# Mutating a nanobody against a pentapeptide repeat protein

The target is a pentapeptide repeat-containing protein from Enterobacteriaceae.

Target sequence: MLTPQVIREATSFAFNNAILKNEKIIAYNLIGTSIINKCNLNNCLIDTYRDHGSHSRIEVLNGKVVNSLFKIDGDLLLFENFIESSVLNSKGKLHIKNGVLQDSFIRLNSGISLQLDGVESRSIDIDNTGERLSEFSIKGLLVDCVLRGLVTFSGIVNAIIYSSVLRSCFFENTSFESTVINKCNLQRVVFMNCNLKNITFSHCNIVERPLVLEGCDVTGAHFLNIPKGAINFINCYGAEKVHFIK

Starting nanobody, numbered sequentially along its chain: QVQLVESGGGSVQAGGSLRLSCAASGNTSSIKIYGWFRQGPGKEREGVASIFDQVGITYYTDSVKGRFTISQDNAKNTIYLQMNSLKPEDTAMYFCAGATSYTRGALSAKDFDYWGRGTQVTVSS

Predicted structure:
Amino acid sequence: MLTPQVIREATSFAFNNAILKNEKIIAYNLIGTSIINKCNLNNCLIDTYRDHGSHSRIEVLNGKVVNSLFKIDGDLLLFENFIESSVLNSKGKLHIKNGVLQDSFIRLNSGISLQLDGVESRSIDIDNTGERLSEFSIKGLLVDCVLRGLVTFSGIVNAIIYSSVLRSCFFENTSFESTVINKCNLQRVVFMNCNLKNITFSHCNIVERPLVLEGCDVTGAHFLNIPKGAINFINCYGAEKVHFIK
Amino acid sequence: QVQLVESGGGSVQAGGSLRLSCAASGNTSSIKIYGWFRQGPGKEREGVASIFDQVGITYYTDSVKGRFTISQDNAKNTIYLQMNSLKPEDTAMYFCAGATSYTRGALSAKDFDYWGRGTQVTVSS
């Protein structure tokens, strides 16, 4: 059994150009930003815990993360990494920018922000069992992903979502302008008061109940190989002019 | 090495409940996912439920959703399977298993590295 590194009295920690293998880092009551820069993590646990008004922010930069668990009681920002077979669990803001995220898991179980910004995402399971997201953004490409339980009150999606599953998602006041949802499985998905201008739904399997678009702007929306009965338009702008194309 | 020991099996009438326990010992820090599998008479072993260590991501096979709940007590290194509304088709030898890598929908036996000896569950009509 590996002996954890326990950090109790530091405001932050830093690792630079390190190889961390089979390491457990448990940190309490961090304030400010801790940095993992240009590191190679394999089979690691990064576990942070906060009490009374403290806030931990972990930045992981320009590195490689494999078979590891980030359990962060605070913000987790991952920029320019190769991430594989890992679990990301943040109680604050989770922001992944650029690099590669594959065969990995995102667990959201508190009111937090989720931003996927330009990261190459393949085979990612996102499971939100917590509250509504205060910030939400997906930009780029998602392939073979599962998005479960996403609830938003604002946000911007400008993405191609391909060969993926959306399950039990409720998007409110969120822009999906010019987004393409192609060859996806959609189960219990609702868009309420969303900007869906020029959105494309193509070759999607809509199961259990119709896809609900309520109070949305669907100007220029395209539905390719989607049966008309699979979409429930409620008080939408531009709905009489949408095209269902075979 | 990791050792997994099941308990809590037995006989129960249809509609009843049982709670299985799996005590984990040894190098348990290597386990990423715990799972319950079952094998009925003349059938292949099938995944029932799994749970990610410390994170609580869970997967269930369709036939047990809503009736079975997997849970974990980290303080006791014990994994539970609460089985409610039992049916005769739930009759099987139930096995606890552990995987050393994170895997999507971890209900495939090939993804698990450690296995218990099993505990018998019999549901009579």

All structures and binding outcomes here are computer predictions, not measurements.

## Round 1

S29D replaces a serine in the binder's CDR1 that only grazes target K24. Should it be considered a gain-of-binding mutation?

Yes, predicted binding improves. D29 forms a salt bridge with target K24 and rests against target L2, so charge pairing probably explains the gain. This design becomes the template, the best so far, on which new mutations are made.

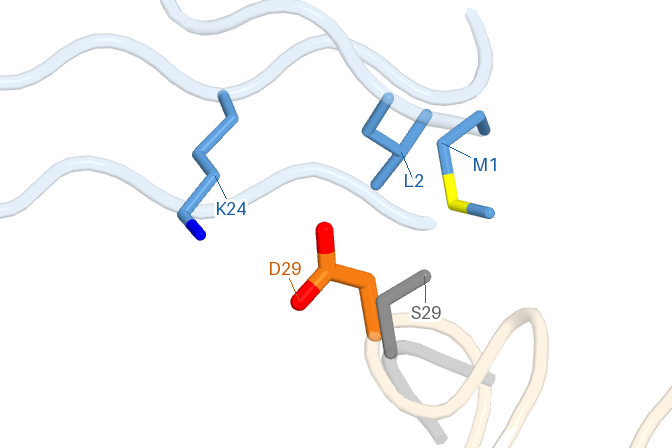
S29D beside target M1, L2 and K24, with the old side chain gray, the new one orange and target residues blue. Dashes in these pictures mark polar contacts in a single prediction; only those that persist from model to model count as bonds in the text.

## Round 2

Binder I57 leans on target R107. Binder R104, in CDR3, lies against target F105 and S123 and forms salt bridges with target D125 and D144. Should I57Y+R104S be avoided?

Yes, predicted binding drops sharply, and the binder cannot be placed reliably. Losing arginine's pairing with the aspartates is a plausible cause, though the two mutations are not separated here.

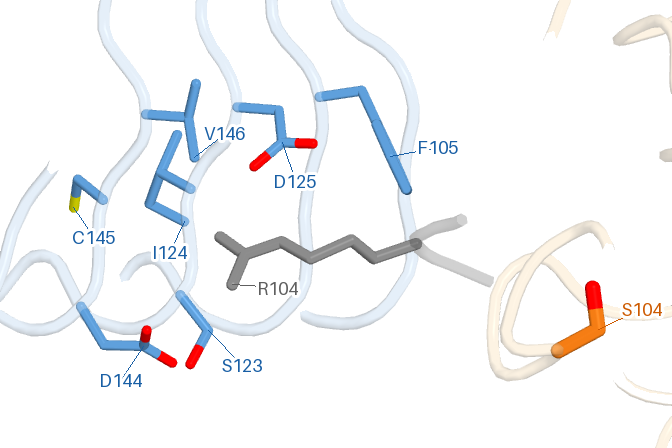
R104S, laid onto the earlier pose, near target F105, S123, D125 and D144.

## Round 3

In the binder's CDR3, S101 brushes target N67, while D111 has no lasting contact. Does S101K+D111K hurt or help?

It helps predicted binding, and both lysines join the template. K101 settles against target N67, while K111 still has no steady partner. Binder Q54 loses contact with target L69, and binder V55 loses a backbone hydrogen bond to target R107. Lysine's longer reach or the added positive charge may contribute, but neither mutation can take sole credit.

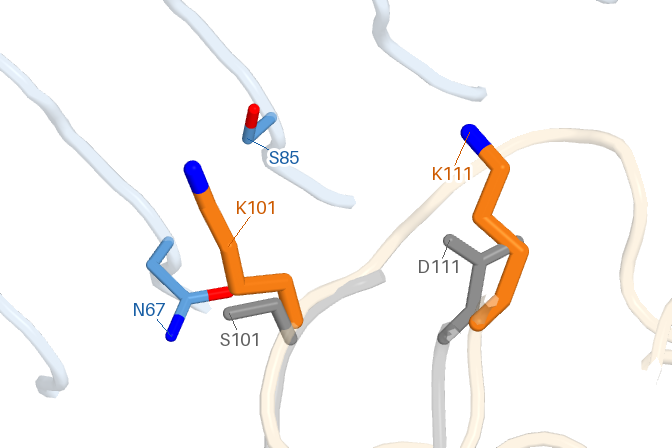
S101K+D111K, shown with target N67 and S85.

## Round 4

What would you expect from I57Y alone, which changes the CDR2 isoleucine lying against target R107?

Expect weaker binding, so the template keeps I57. Tyrosine also lies against target R107, and the contacts do not explain the loss.

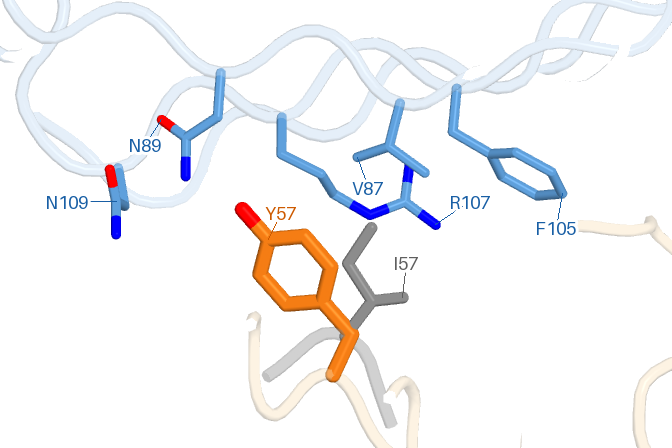
I57Y among target V87, N89, F105 and R107.

## Round 5

Binder Y59 makes only light contact with target F105 and D125. Is Y59L a gain-of-binding mutation?

No, it loses predicted binding. L59 finds no steady partner, although binder R104 gains a hydrogen bond to the backbone of target I124. Leucine is shorter and lacks a hydroxyl, so it probably cannot reach the surface that tyrosine does.

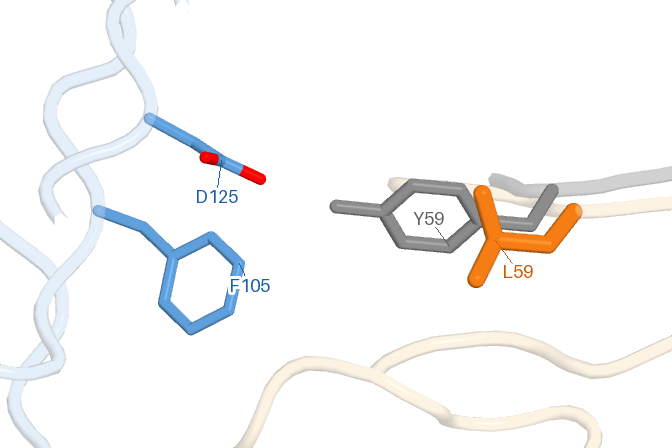
Y59L near target F105 and D125.

## Round 6

Binder K32 hydrogen-bonds to target N43, while binder I57 and K101 rest on target R107 and N67, respectively. Should K32S+I57V+K101R be avoided?

Yes, predicted binding falls steeply. S32 only skims target N43 and N67, V57 still meets target R107, and binder Y102 loses its contact with target S85. R101 keeps target N67 and adds a salt bridge to target E84 and a hydrogen bond to S85. The lost K32 bond may outweigh these additions, but its effect is not isolated.

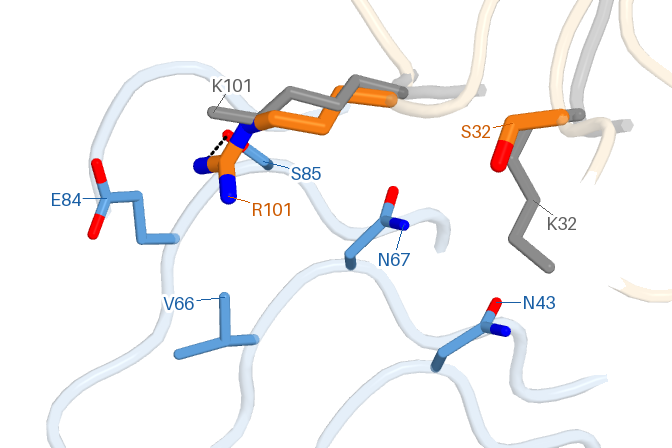
K101R and K32S with target N43, N67, E84 and S85.

## Round 7

Binder D29 pairs with target K24 and bonds to the backbone of target L2, while binder R104 pairs with target D125 and D144. Does D29E+R104Q hurt or help?

It hurts predicted binding. E29 retains the salt bridge and now touches target M1. Q104 hydrogen-bonds with target D103 and D144 but, being neutral, forms no salt bridges. That missing charge is the likelier cause, despite new contacts from binder Y59 and T103.

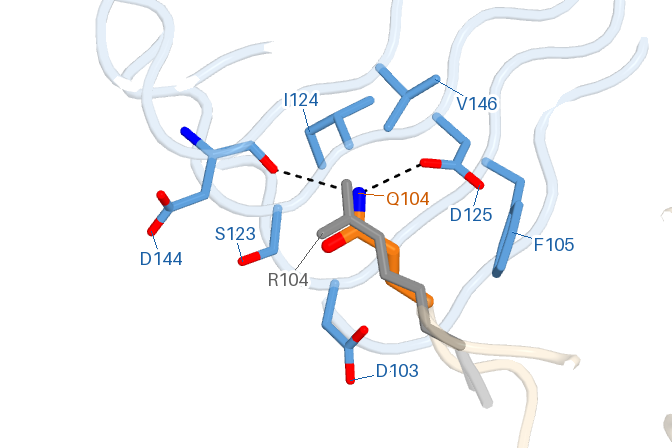
R104Q beside target D103, S123, D125 and D144.

## Round 8

Binder F52 and Y102 both cover target V87 and F105. Y102 also touches target N67, L69 and S85, and the backbone of binder T100 bonds to N67. What would you expect from F52Y+T100V+Y102R?

Expect much weaker binding. V100 keeps the backbone bond, but Y52 loses target V87, and R102 is left with hydrogen bonds to target N67 and S85. Uncovering the hydrophobic patch probably costs more than the contacts gained elsewhere repay.

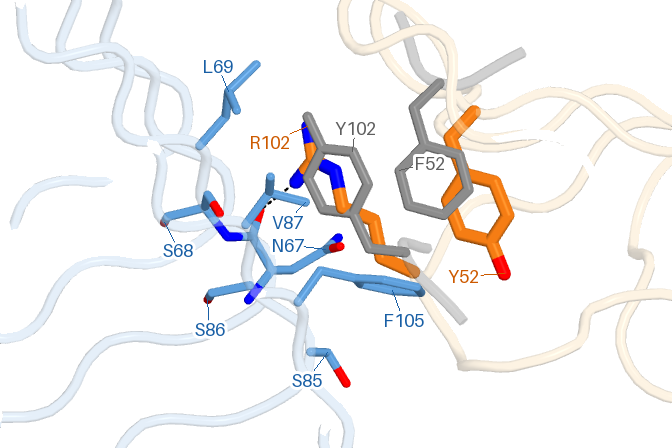
Y102R and F52Y with target N67, S85, V87 and F105.

## Round 9

Binder T103 grazes target F105, and binder R104 holds target D125 and D144. Should T103N+R104N count as a gain of binding?

No, the predicted loss is large. N103 still grazes target F105, while N104 has only faint contacts and no salt bridges. Binder Y102 also comes off target F105. Asparagine seems to lack both the reach and the charge that position 104 needs.

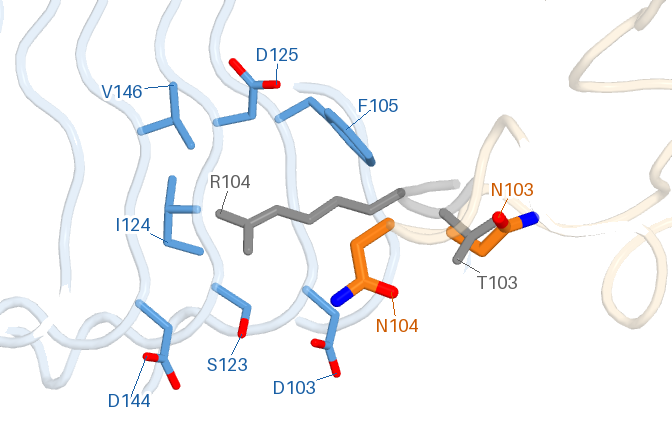
R104N and T103N near target D103, F105, D125 and D144.

## Round 10

R104Y puts an aromatic ring in place of the binder arginine that pairs with target D125 and D144. Should it be avoided?

Yes, predicted binding is far weaker, and no dependable arrangement of the complex emerges. This mutation isolates position 104. Together with the serine, glutamine and asparagine variants, it suggests that neither bulk nor polarity substitutes for a long, positive side chain.

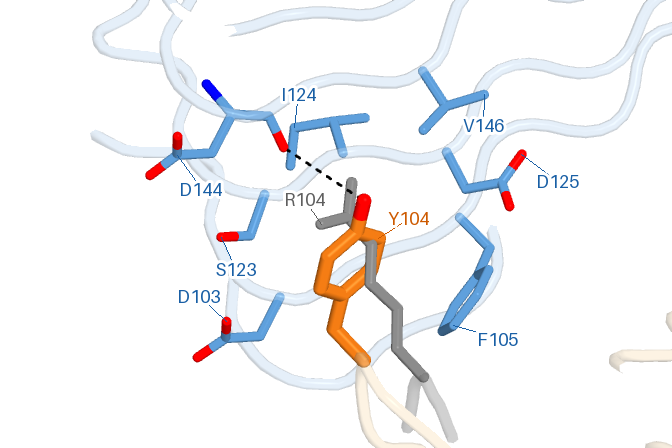
R104Y with target F105, S123, D125 and D144.

## Round 11

Binder T100 and Y102 make backbone hydrogen bonds to target N67. The tyrosine also spreads over target L69, S85, V87 and F105, which binder T103 just reaches. Does T100L+Y102N+T103G hurt or help?

It helps greatly in the prediction, and all three mutations enter the template. L100 only brushes target N67, N102 keeps its backbone bond and touches target N67 and V87, and G103 lies lightly along target S85–V87 and D103–F105.

The binder shifts, and its CDR2 finds new partners: V55 meets target K71, I57 meets target N89, and the T58 backbone bonds to target R107. The D29 salt bridge goes, as do the contacts of V55 with target V87 and R104 with target F105. Smaller residues at 102 and 103 may let the binder seat better, though no single mutation can be credited.

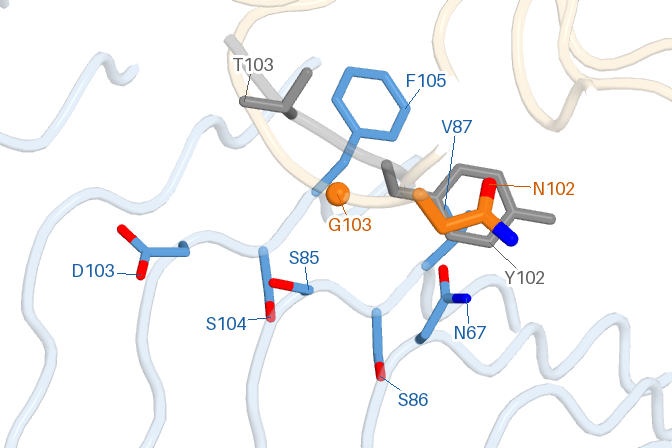
Y102N and T103G against target N67, S85, V87 and F105.

## Round 12

In the new template, K101 has only glancing contact with target N67 and S85. What would you expect from K101R?

Expect roughly unchanged binding, so K101 stays. R101 hydrogen-bonds to target S85, and binder D62 gains a salt bridge with target R167, without net benefit. This hints that the other mutations caused the loss in round 6, although the template differed there.

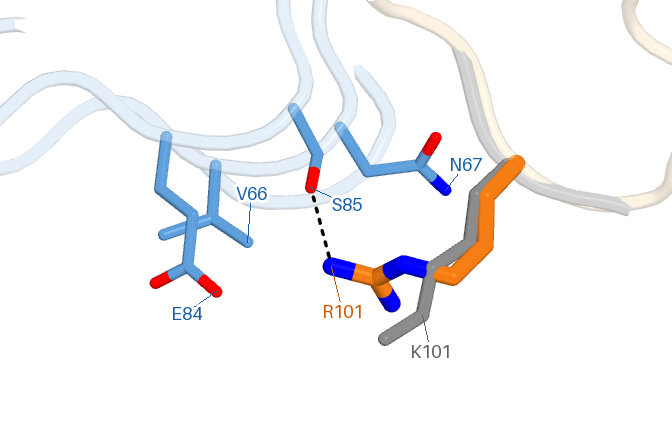
K101R beside target N67, E84 and S85.

## Round 13

Binder A106 only just reaches target D125. Is A106G a gain-of-binding mutation?

No, predicted binding falls a long way. G106 has no steady contact, and neighboring binder G105 loses its backbone hydrogen bond to target D125. Alanine's methyl group probably restrains the loop, whereas consecutive glycines leave it too flexible.

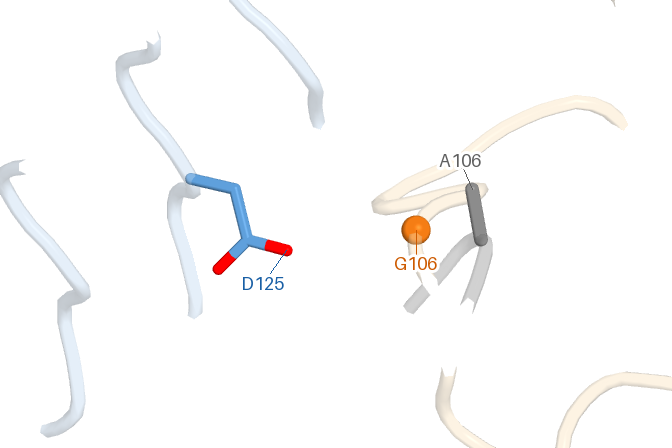
A106G near target D125.

## Round 14

G103N adds a side chain where the binder skims target S85–V87 and D103–F105. Should it be avoided?

Yes, modelled binding drops heavily. N103 retains only a light touch on target F105, and the binder moves. Its I57, T58 and Y59 lose their respective contacts with target N89, R107 and D127, though other CDR2 contacts form. The close approach at 103 apparently leaves little room for a side chain.

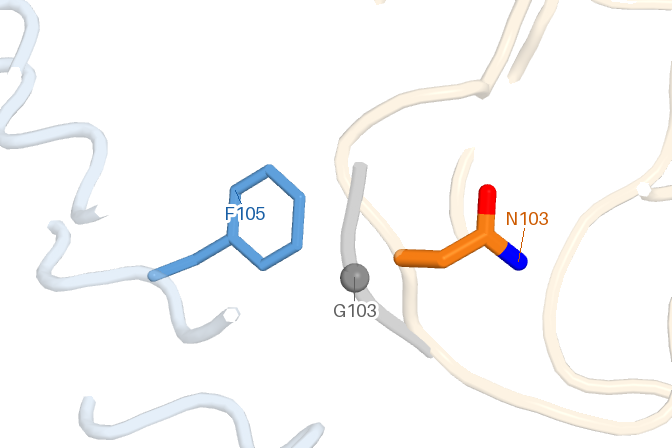
G103N near target F105, with the old binder laid onto the new pose.

## Round 15

Binder V55 nestles among target L45, L69 and K71. Binder N102 touches target N67 and V87, and binder G103 skims the adjoining surface. Does V55T+N102Y+G103T hurt or help?

It hurts predicted binding badly. T55 touches target L69 and V87, Y102 recovers its broad footprint, and T103 grazes target F105. The binder shifts, regaining the D29 salt bridge but losing CDR2 contacts from F52 to target V87, I57 to N89 and T58 to R107. Restoring the larger CDR3 residues probably undoes the seating from round 11, though the more polar T55 may contribute.

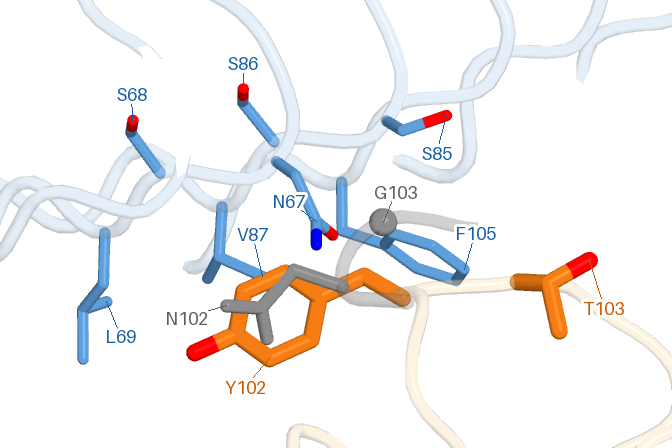
N102Y and G103T with target N67, L69, V87 and F105.

## Round 16

Binder F52 covers target V87 and F105, binder I57 rests on target N89 and R107, and the binder's T58 backbone bonds to R107. What would you expect from F52Y+I57D+T58Y?

Expect far weaker binding, leaving the template unchanged. Y52 and Y58 preserve the old contacts, but D57 trades close packing for a hydrogen bond to target N89. Binder Y59 leaves target F105 and bonds to target R148. Reduced nonpolar contact is a likely cause, though the three mutations are not separated.

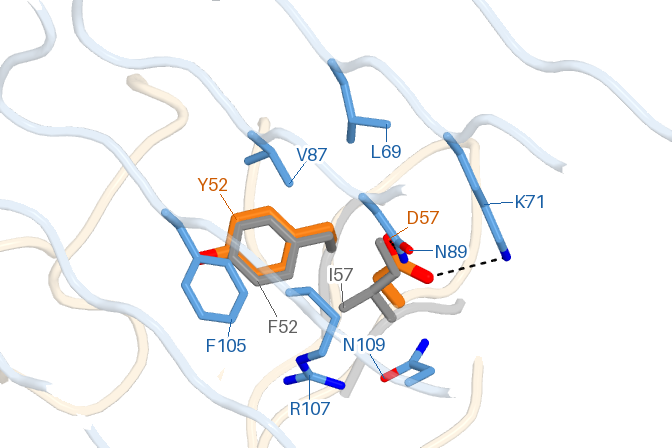
I57D and F52Y among target V87, N89, F105 and R107.

## What this target wants from a binder

The best design comes from round 11. It carries S29D+T100L+S101K+Y102N+T103G+D111K and is predicted to bind far better than the start, with a confidently modelled interface.

Final sequence: QVQLVESGGGSVQAGGSLRLSCAASGNTDSIKIYGWFRQGPGKEREGVASIFDQVGITYYTDSVKGRFTISQDNAKNTIYLQMNSLKPEDTAMYFCAGALKNGRGALSAKKFDYWGRGTQVTVSS

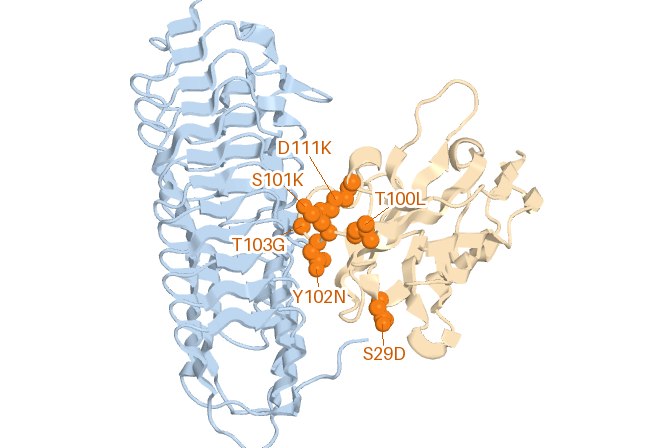
The final complex, with the target pale blue, the binder pale orange and side chains that differ from the start as orange spheres.

The predictions favor arginine at binder position 104, where its length and charge suit target D125 and D144. Around it they favor a compact CDR3: asparagine at 102 against target N67 and V87, glycine at 103 for a close approach, and alanine at 106, probably to hold the loop's shape. L100, K101, N102 and K111 arrive in combinations, so their individual value is uncertain. Lysine and arginine serve about equally at 101.

In CDR2, the predictions favor nonpolar and aromatic side chains across the target's strands. Binder F52 covers target V87 and F105, V55 meets target L45, L69 and K71, I57 meets target N89 and R107, and Y59 reaches target F105, D127 and R148.

Charged binder residues complete the modelled interface. K32 bonds to target N43, and D62 pairs with target R148 and R188. D29 ends up bonded to the backbone of target M1, without its earlier salt bridge.

The predictions argue against removing the charge at binder 104, adding a side chain at 103, or placing glycine at 106, tyrosine at 57 or leucine at 59. They also caution against judging a side chain by its footprint alone: the best design has the small N102, although Y102 touches more of the target.